Q: A phenylalanine on an exposed strand marks this site on a bacterial dienelactone hydrolase family protein.

The target is: MHSEDIEYFIEGVRYLGHLAVPDGTDARPAVLVCHEGPGLTGHPKARARRLADELGYLAFALDYYGDGVPPPIDEMPALLGALRDDPTTTRQRAFAGLDVLLAHPRADRGRVGVIGYCFGGTMALELGRAGAAVQAIVGFHSGLANPSPGDEVRITGKVLVCIGVDDPIIPPSQRATFEEEMNAAGVDWQMILYSGAGHSFTNKSMDGSRPGFVYHEPSDRRSWQAMVNLFDEVFG

The starting nanobody is: QVQLQESGGGLVQPGGSLRLSCAASGDVLSIFAMGWYRQSPGKQRELVATIIGGLITMHVYSVKGRFTISRENAKNAWYLQMNSLKPEDTGVYYCHALTFSNRNSWGQGTQVTVSS

Here is the predicted structure of the unmutated complex.
């Protein structure tokens, strides 16, 4: 496995993603990774490398803020809010990341997944709602709300969402609304609820200093395995 | 099928410039990404620069600020302008096209040698 940062430009604006390439020369399943609110930091990059190293997938972690620079902590809530309120921009940045991944000579366009952490999973769901040709969508502790509820939901792939029972930003009513949306659209979906897990349960840097935001090892391990099981099914 | 023909390679002194050209023929409307790769002696073929979907460009970090990819749709052609050339840029340069059906097309390669 080798990895590198990849500079890309969307209409002249600079982004800096992270590519992880498995050993060998053959075409591989390709997985897009969408980072959490703090930006494309060590955690999402390590997850992309883990996909390549443990599973043999070509992985690309996009940069939805731009310029490869994590936002200042005091600016992050406004930047996330702007993206949440602008599904057109959110989708544009997700599709750009997908295009970069699929332009790689080893990418197999027939075996494509997208995963995301926190808002990154919300972005992954938006990519699917927009009709992207992806076979699997996995969200880890991600907001589920559809910002465009009147629009046709065009998901053709399988959906897995992994949610902590104690997540303060994803209440049971949001889970119920998501179930209604997925069923109405005929989507093949799963939701797994992890007792004892809050928000960002996959991120080892979360120490609980912010209530409800803490790493939870059992849920991290189990949700990763759930993703692996789904990918094994859809990539064949 | 997409067929690719490169031109523009050669011998140049460090600090010099070259412009590579790639002409595409055949099923040119099927092209999703168009670009340039290079292979240095004893190394694997690596990305240099690419245009994806007409809107997104990429380069390897080592050519940042020195190489520019461009396209000319009327001629089904794309170009690599290489400035401030270094001995490390020496290698065989291949134009590359990737189709929407996941097929790779490669040119024959053109030698670029940067030597004093």
């Amino acid at each position: 496995m080798h990895s590198e940062d990849i500079e890309y430009f969307i209409e002249g604006v600079r982004y800096l993603g992270h590519l992880a390439v498995p050993d060998g020369t053959d075409a591989r399943p390709a997985v897009l990774v969408c980072h959490e609110g703090p930006g494309l930091t060590g955690h999402p990059k390590a997850r992309a490398r883990r996909l390549a190293d443990e599973l043999g997938y070509l992985a690309f972690a996009l940069d939805y803020y731009g310029d490869g620079v994590p936002p200042p902590i005091d600016e992050m809530p406004a930047l996330l809010g702007a993206l949440r309120d602008d599904p057109t921009t959110t989708r544009q940045r997700a599709f750009a990341g997908l295009d970069v991944l699929l332009a790689h000579p080893r990418a197999d366009r027939g075996r494509v997944g997208v995963i995301g952490y926190c808002f990154g999973g919300t972005m992954a769901l938006e990519l699917g709602r927009a009709g992207a040709a992806v076979q699997a969508i996995v969200g880890f502790h991600s907001g589920l709300a559809n910002p465009s509820p009147g629009d046709e939901v065009r998901i053709t792939g399988k959906v897995l969402v992994c949610i902590g029972v104690d997540d303060p930003i994803i209440p049971p009513s949001q889970r119920a609304t998501f179930e209604e949306e997925m069923n109405a659209a005929g989507v093949d979906w799963q939701m797994i609820l992890y007792s004892g897990a809050g928000h960002s349960f996959t991120n080892k840097s979360m120490d609980g200093s912010r209530p409800g935001f803490v790493y939870h090892e059992p849920s991290d391990r189990r949700s990763w395995q759930a993703m692996v099981n789904l990918f094994d099914e859809v990539f064949g | 099928q997409v067929q690719l023909q490169e031109s523009g390679g050669g011998l140049v002194q460090p600090g010099g410039s070259l412009r590579l050209s790639c002409a595409a023929s055949g099923d040119v409307l099927s092209i999703f990404a168009m670009g340039w790769y290079r292979q240095s002696p004893g190394k694997q073929r690596e990305l240099v620069a690419t245009i994806i979907g007409g809107l997104i460009t990429m380069h390897v970090y080592s050519v940042k600020g020195r190489f520019t990819i461009s396209r000319e749709n009327a001629k089904n052609a794309w170009y690599l302008q290489m400035n401030s050339l270094k001995p490390e840029d020496t290698g065989v340069y291949y134009c590359h096209a990737l189709t929407f059906s996941n097929r790779n097309s490669w040119g024959q390669g053109t030698q670029v040698t940067v030597s004093s």

How do they meet?

A: The nanobody's CDR2 pairs with that strand at the target's F9 and covers the helix carrying D99, V100 and A103. CDR3 reaches target P105 and R109. Numbering is sequential along each chain, not an antibody scheme. Every structure and change in binding here is computed rather than measured.

Q: What does L55->G in the binder's CDR2 do?

A: It ranks better and becomes the parent sequence. Leucine only grazes target F9, I10 and E11, and glycine grazes F9. Elsewhere, some packing on target L102 and Y8 goes, while binder Y61 gains a backbone hydrogen bond with target D5 and packs against D5 and L16. Glycine's flexibility may help the chain settle along the strand.

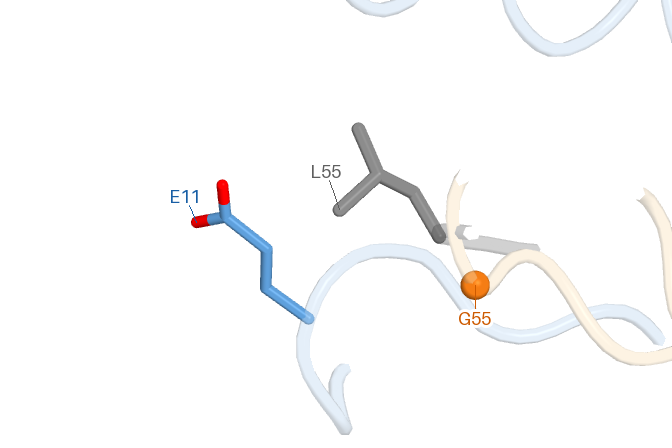
L55->G near target E11, with the old side chain gray, the new orange and target residues blue. These views use one predicted model apiece and draw its polar contacts as dashes; the discussion ignores those that don't recur across predictions.

Q: And F32->L, I52->A and L98->W together?

A: Predicted affinity falls sharply. The original residues, one from each CDR, all meet target A103, and the variant has no reliable placement. Lost helix packing or tryptophan's bulk could be responsible, but no substitution is isolated.

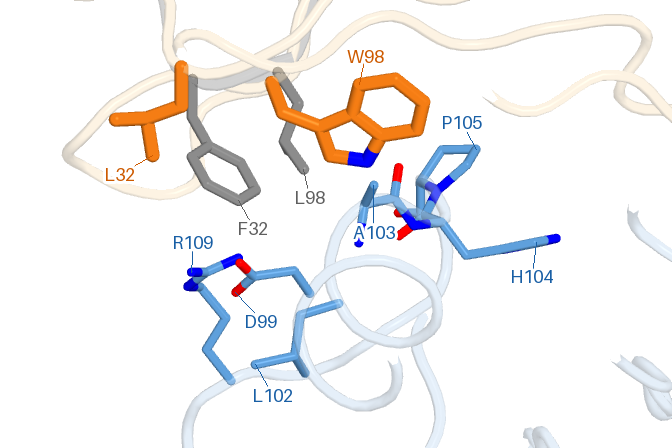
L98->W and F32->L overlaid on the parent's pose, near target D99, A103 and R109.

Q: What about T57->Y in CDR2?

A: The modelled interaction gets much stronger, and this is carried forward. Tyrosine keeps the backbone hydrogen bond with target F9 and adds packing against it, plausibly because an aromatic ring suits that exposed phenylalanine. Binder N102 also gains a hydrogen bond to target R109.

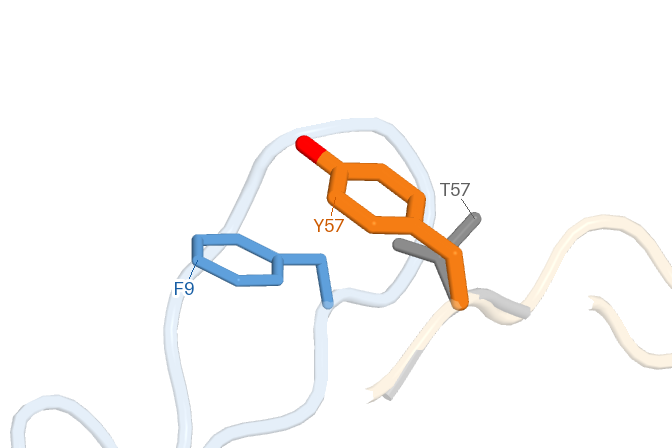
T57->Y beside target F9.

Q: Next door, I56->L?

A: It underperforms badly in silico. Both isomers touch target A96, and binder Q44 gains contact with target D23, so the contacts do not explain the drop.

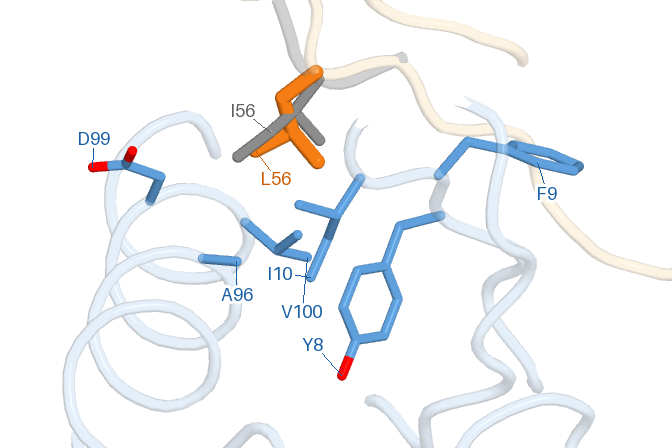
I56->L among target Y8, A96, D99 and V100.

Q: How does H96->I fare, at the base of CDR3?

A: It ranks far worse. Isoleucine still rests on target P105, and binder F32 gains packing. However, framework Q44 loses its hydrogen bond to the backbone of target G24, and binder V60 leaves target E4, suggesting a shift in how the nanobody sits.

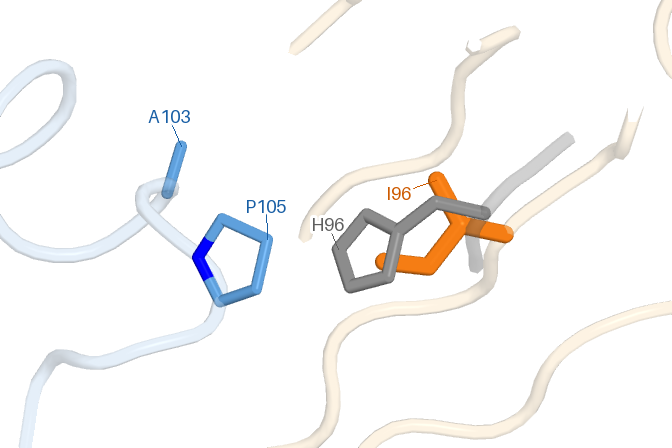
H96->I beside target A103 and P105.

Q: Further along CDR3, L98->S?

A: Predicted affinity hardly moves, so the parent sequence stays. Serine only brushes target A103, where leucine packs, and binder N102 loses its hydrogen bond. New contacts from binder F32 to the helix may compensate.

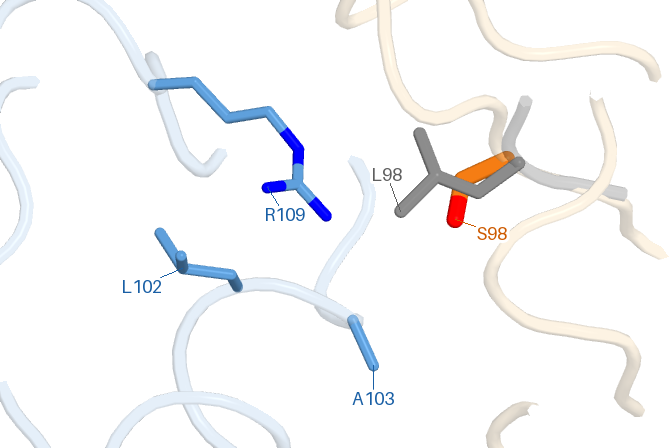
L98->S near target L102, A103 and R109.

Q: What happens with A33->P in CDR1?

A: This round ranks about level and is not kept. Proline presses on target A103, which alanine skims, and binder G55 gains a backbone hydrogen bond with target E11. Binder L98 loses its A103 contact and N102 its hydrogen bond, perhaps an even trade.

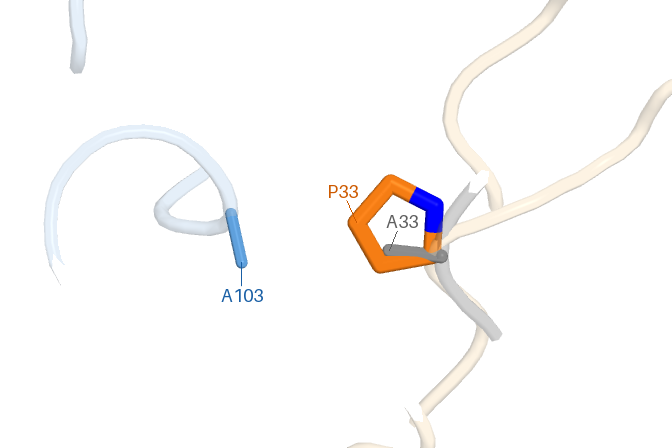
A33->P beside target A103.

Q: And M58->Y in CDR2?

A: The modelled interaction gets much weaker. Methionine lies among target I6, Y8 and V100, whereas the variant cannot be placed with confidence. A rigid ring probably does not fit between strand and helix.

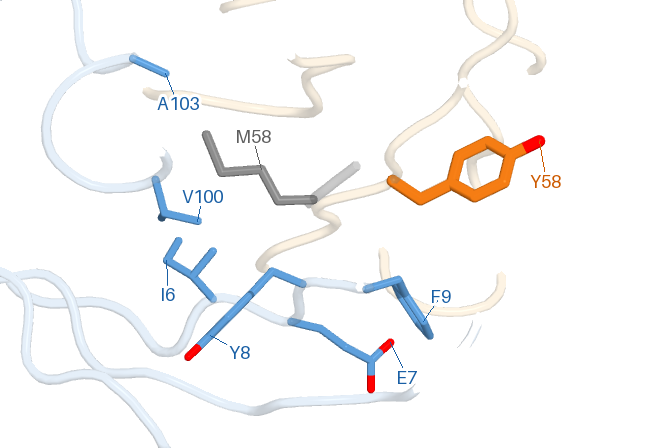
M58->Y overlaid on the parent's pose, near target I6, Y8 and V100.

Q: What of T50->A, I52->V and I56->W, all in CDR2?

A: Together they rank far worse. In the parent sequence, T50 has no lasting target contact, I52 covers target D99, V100 and A103, and I56 meets target A96. No dependable complex emerges for the variant. Disrupted helix packing is plausible, though the three effects cannot be separated.

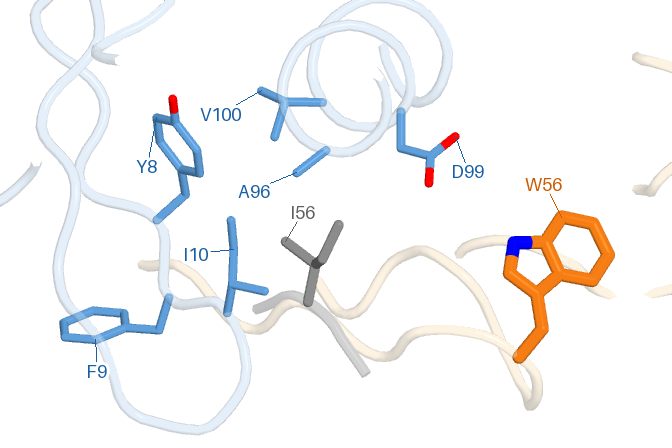
I56->W overlaid on the parent's pose, near target Y8, A96 and D99.

Q: How about G54->R and M58->A in CDR2, with N104->Q in CDR3?

A: Predicted affinity rises, and all three enter the parent sequence. Position 54 makes no steady contact before or after. Alanine keeps target Y8 but gives up I6 and V100. Glutamine, like asparagine, packs against target P105 and hydrogen-bonds to its backbone. Binder I56 gains target D99, while N102 loses its hydrogen bond. These contacts offer no clear explanation, and no single substitution earns the credit.

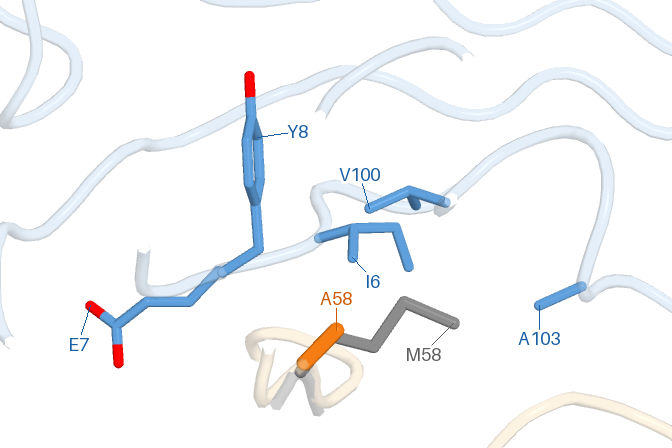
M58->A among target I6, Y8 and V100.

Q: What does G55->R do?

A: It underperforms heavily in silico. Glycine lightly touches target F9, I10 and E11, and arginine yields no trustworthy arrangement despite the nearby glutamate. Since glycine also outranks leucine, this position probably needs smallness or backbone freedom.

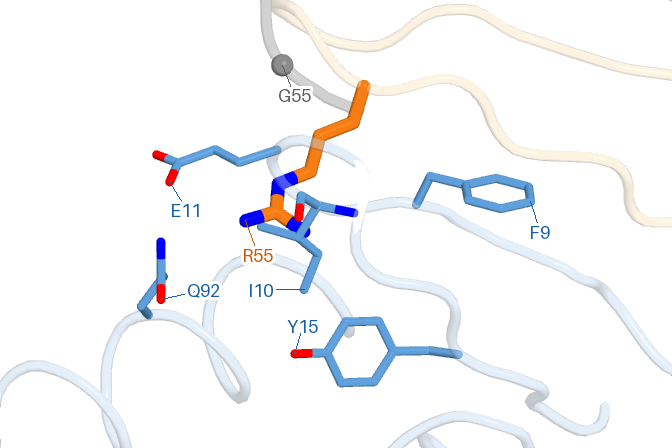
G55->R overlaid on the parent's pose, near target F9, I10 and E11.

Q: And Q104->Y?

A: The modelled interaction weakens. Tyrosine loses both the packing and the hydrogen bond with target P105, suggesting that an amide fits this loop better than a large ring.

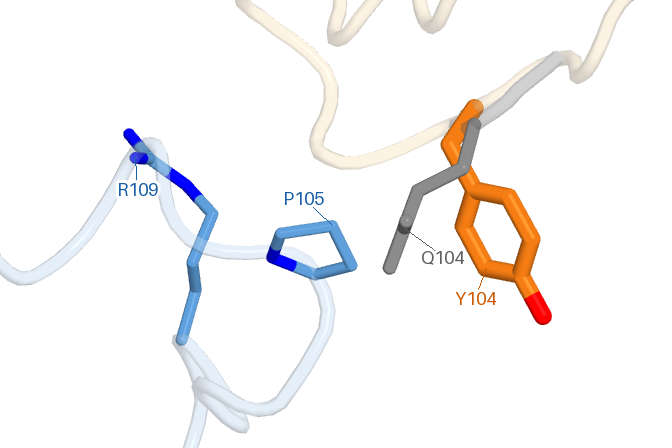
Q104->Y near target P105 and R109.

Q: What about N102->E in CDR3?

A: The ranking is essentially unchanged, and asparagine stays. Both residues lie against target R109, and glutamate's opposite charge produces no predicted salt bridge.

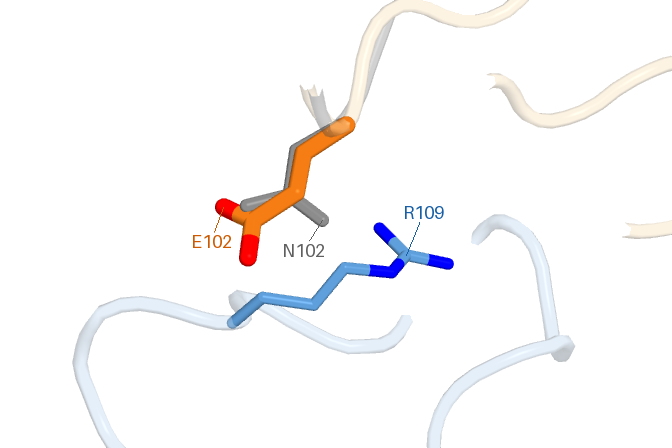
N102->E beside target R109.

Q: And H96->V?

A: Predicted affinity falls. Valine loses histidine's contact with target P105, and binder L98 leaves target R109, although CDR1 gains helix contacts. Isoleucine keeps P105 yet also underperforms, so histidine's shape or polarity may matter beyond simple contact.

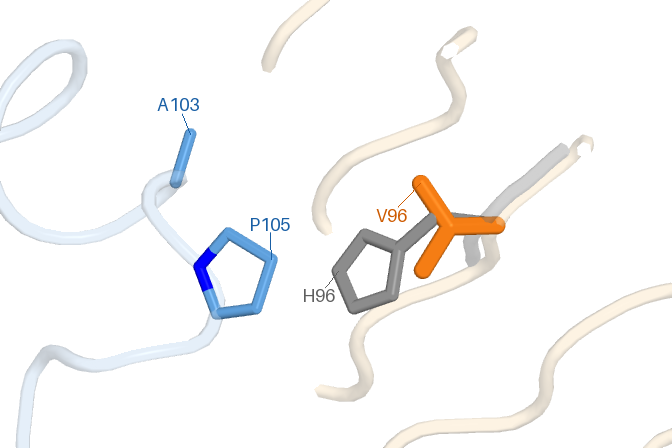
H96->V beside target A103 and P105.

Q: Which design ranks best overall?

A: The one carrying G54->R, L55->G, T57->Y, M58->A and N104->Q. It far outperforms the start in silico, with a confidently predicted interface.

Its sequence is: QVQLQESGGGLVQPGGSLRLSCAASGDVLSIFAMGWYRQSPGKQRELVATIIGRGIYAHVYSVKGRFTISRENAKNAWYLQMNSLKPEDTGVYYCHALTFSNRQSWGQGTQVTVSS

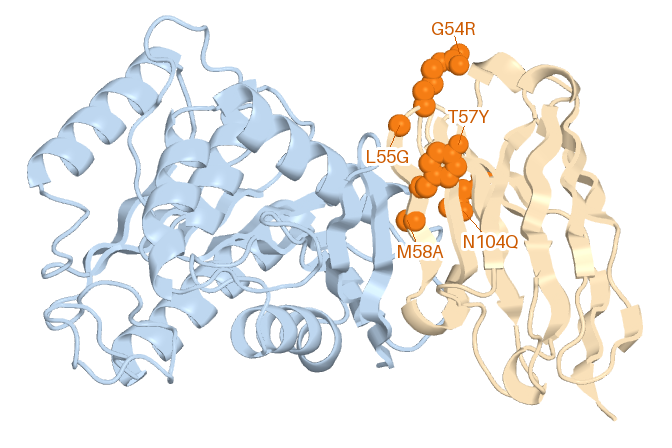
The final complex, target pale blue and binder pale orange, with side chains that differ from the start as orange spheres.

Q: What does this target want from a binder?

A: The predictions favor backbone pairing along its strand, with binder Y57, H59 and Y61 meeting target F9, E7 and D5, plus a salt bridge from binder K64 to E7. In the binder, they prefer tyrosine at 57, glycine at 55, and keeping isoleucines 52 and 56 against the helix. Around target P105, they favor histidine at 96 and an amide at 104. Binder positions 33, 98 and 102 each tolerate the single substitution tried. The predictions argue against long side chains at 55, leucine at 56, tyrosine at 58 or 104, and branched aliphatic residues at 96.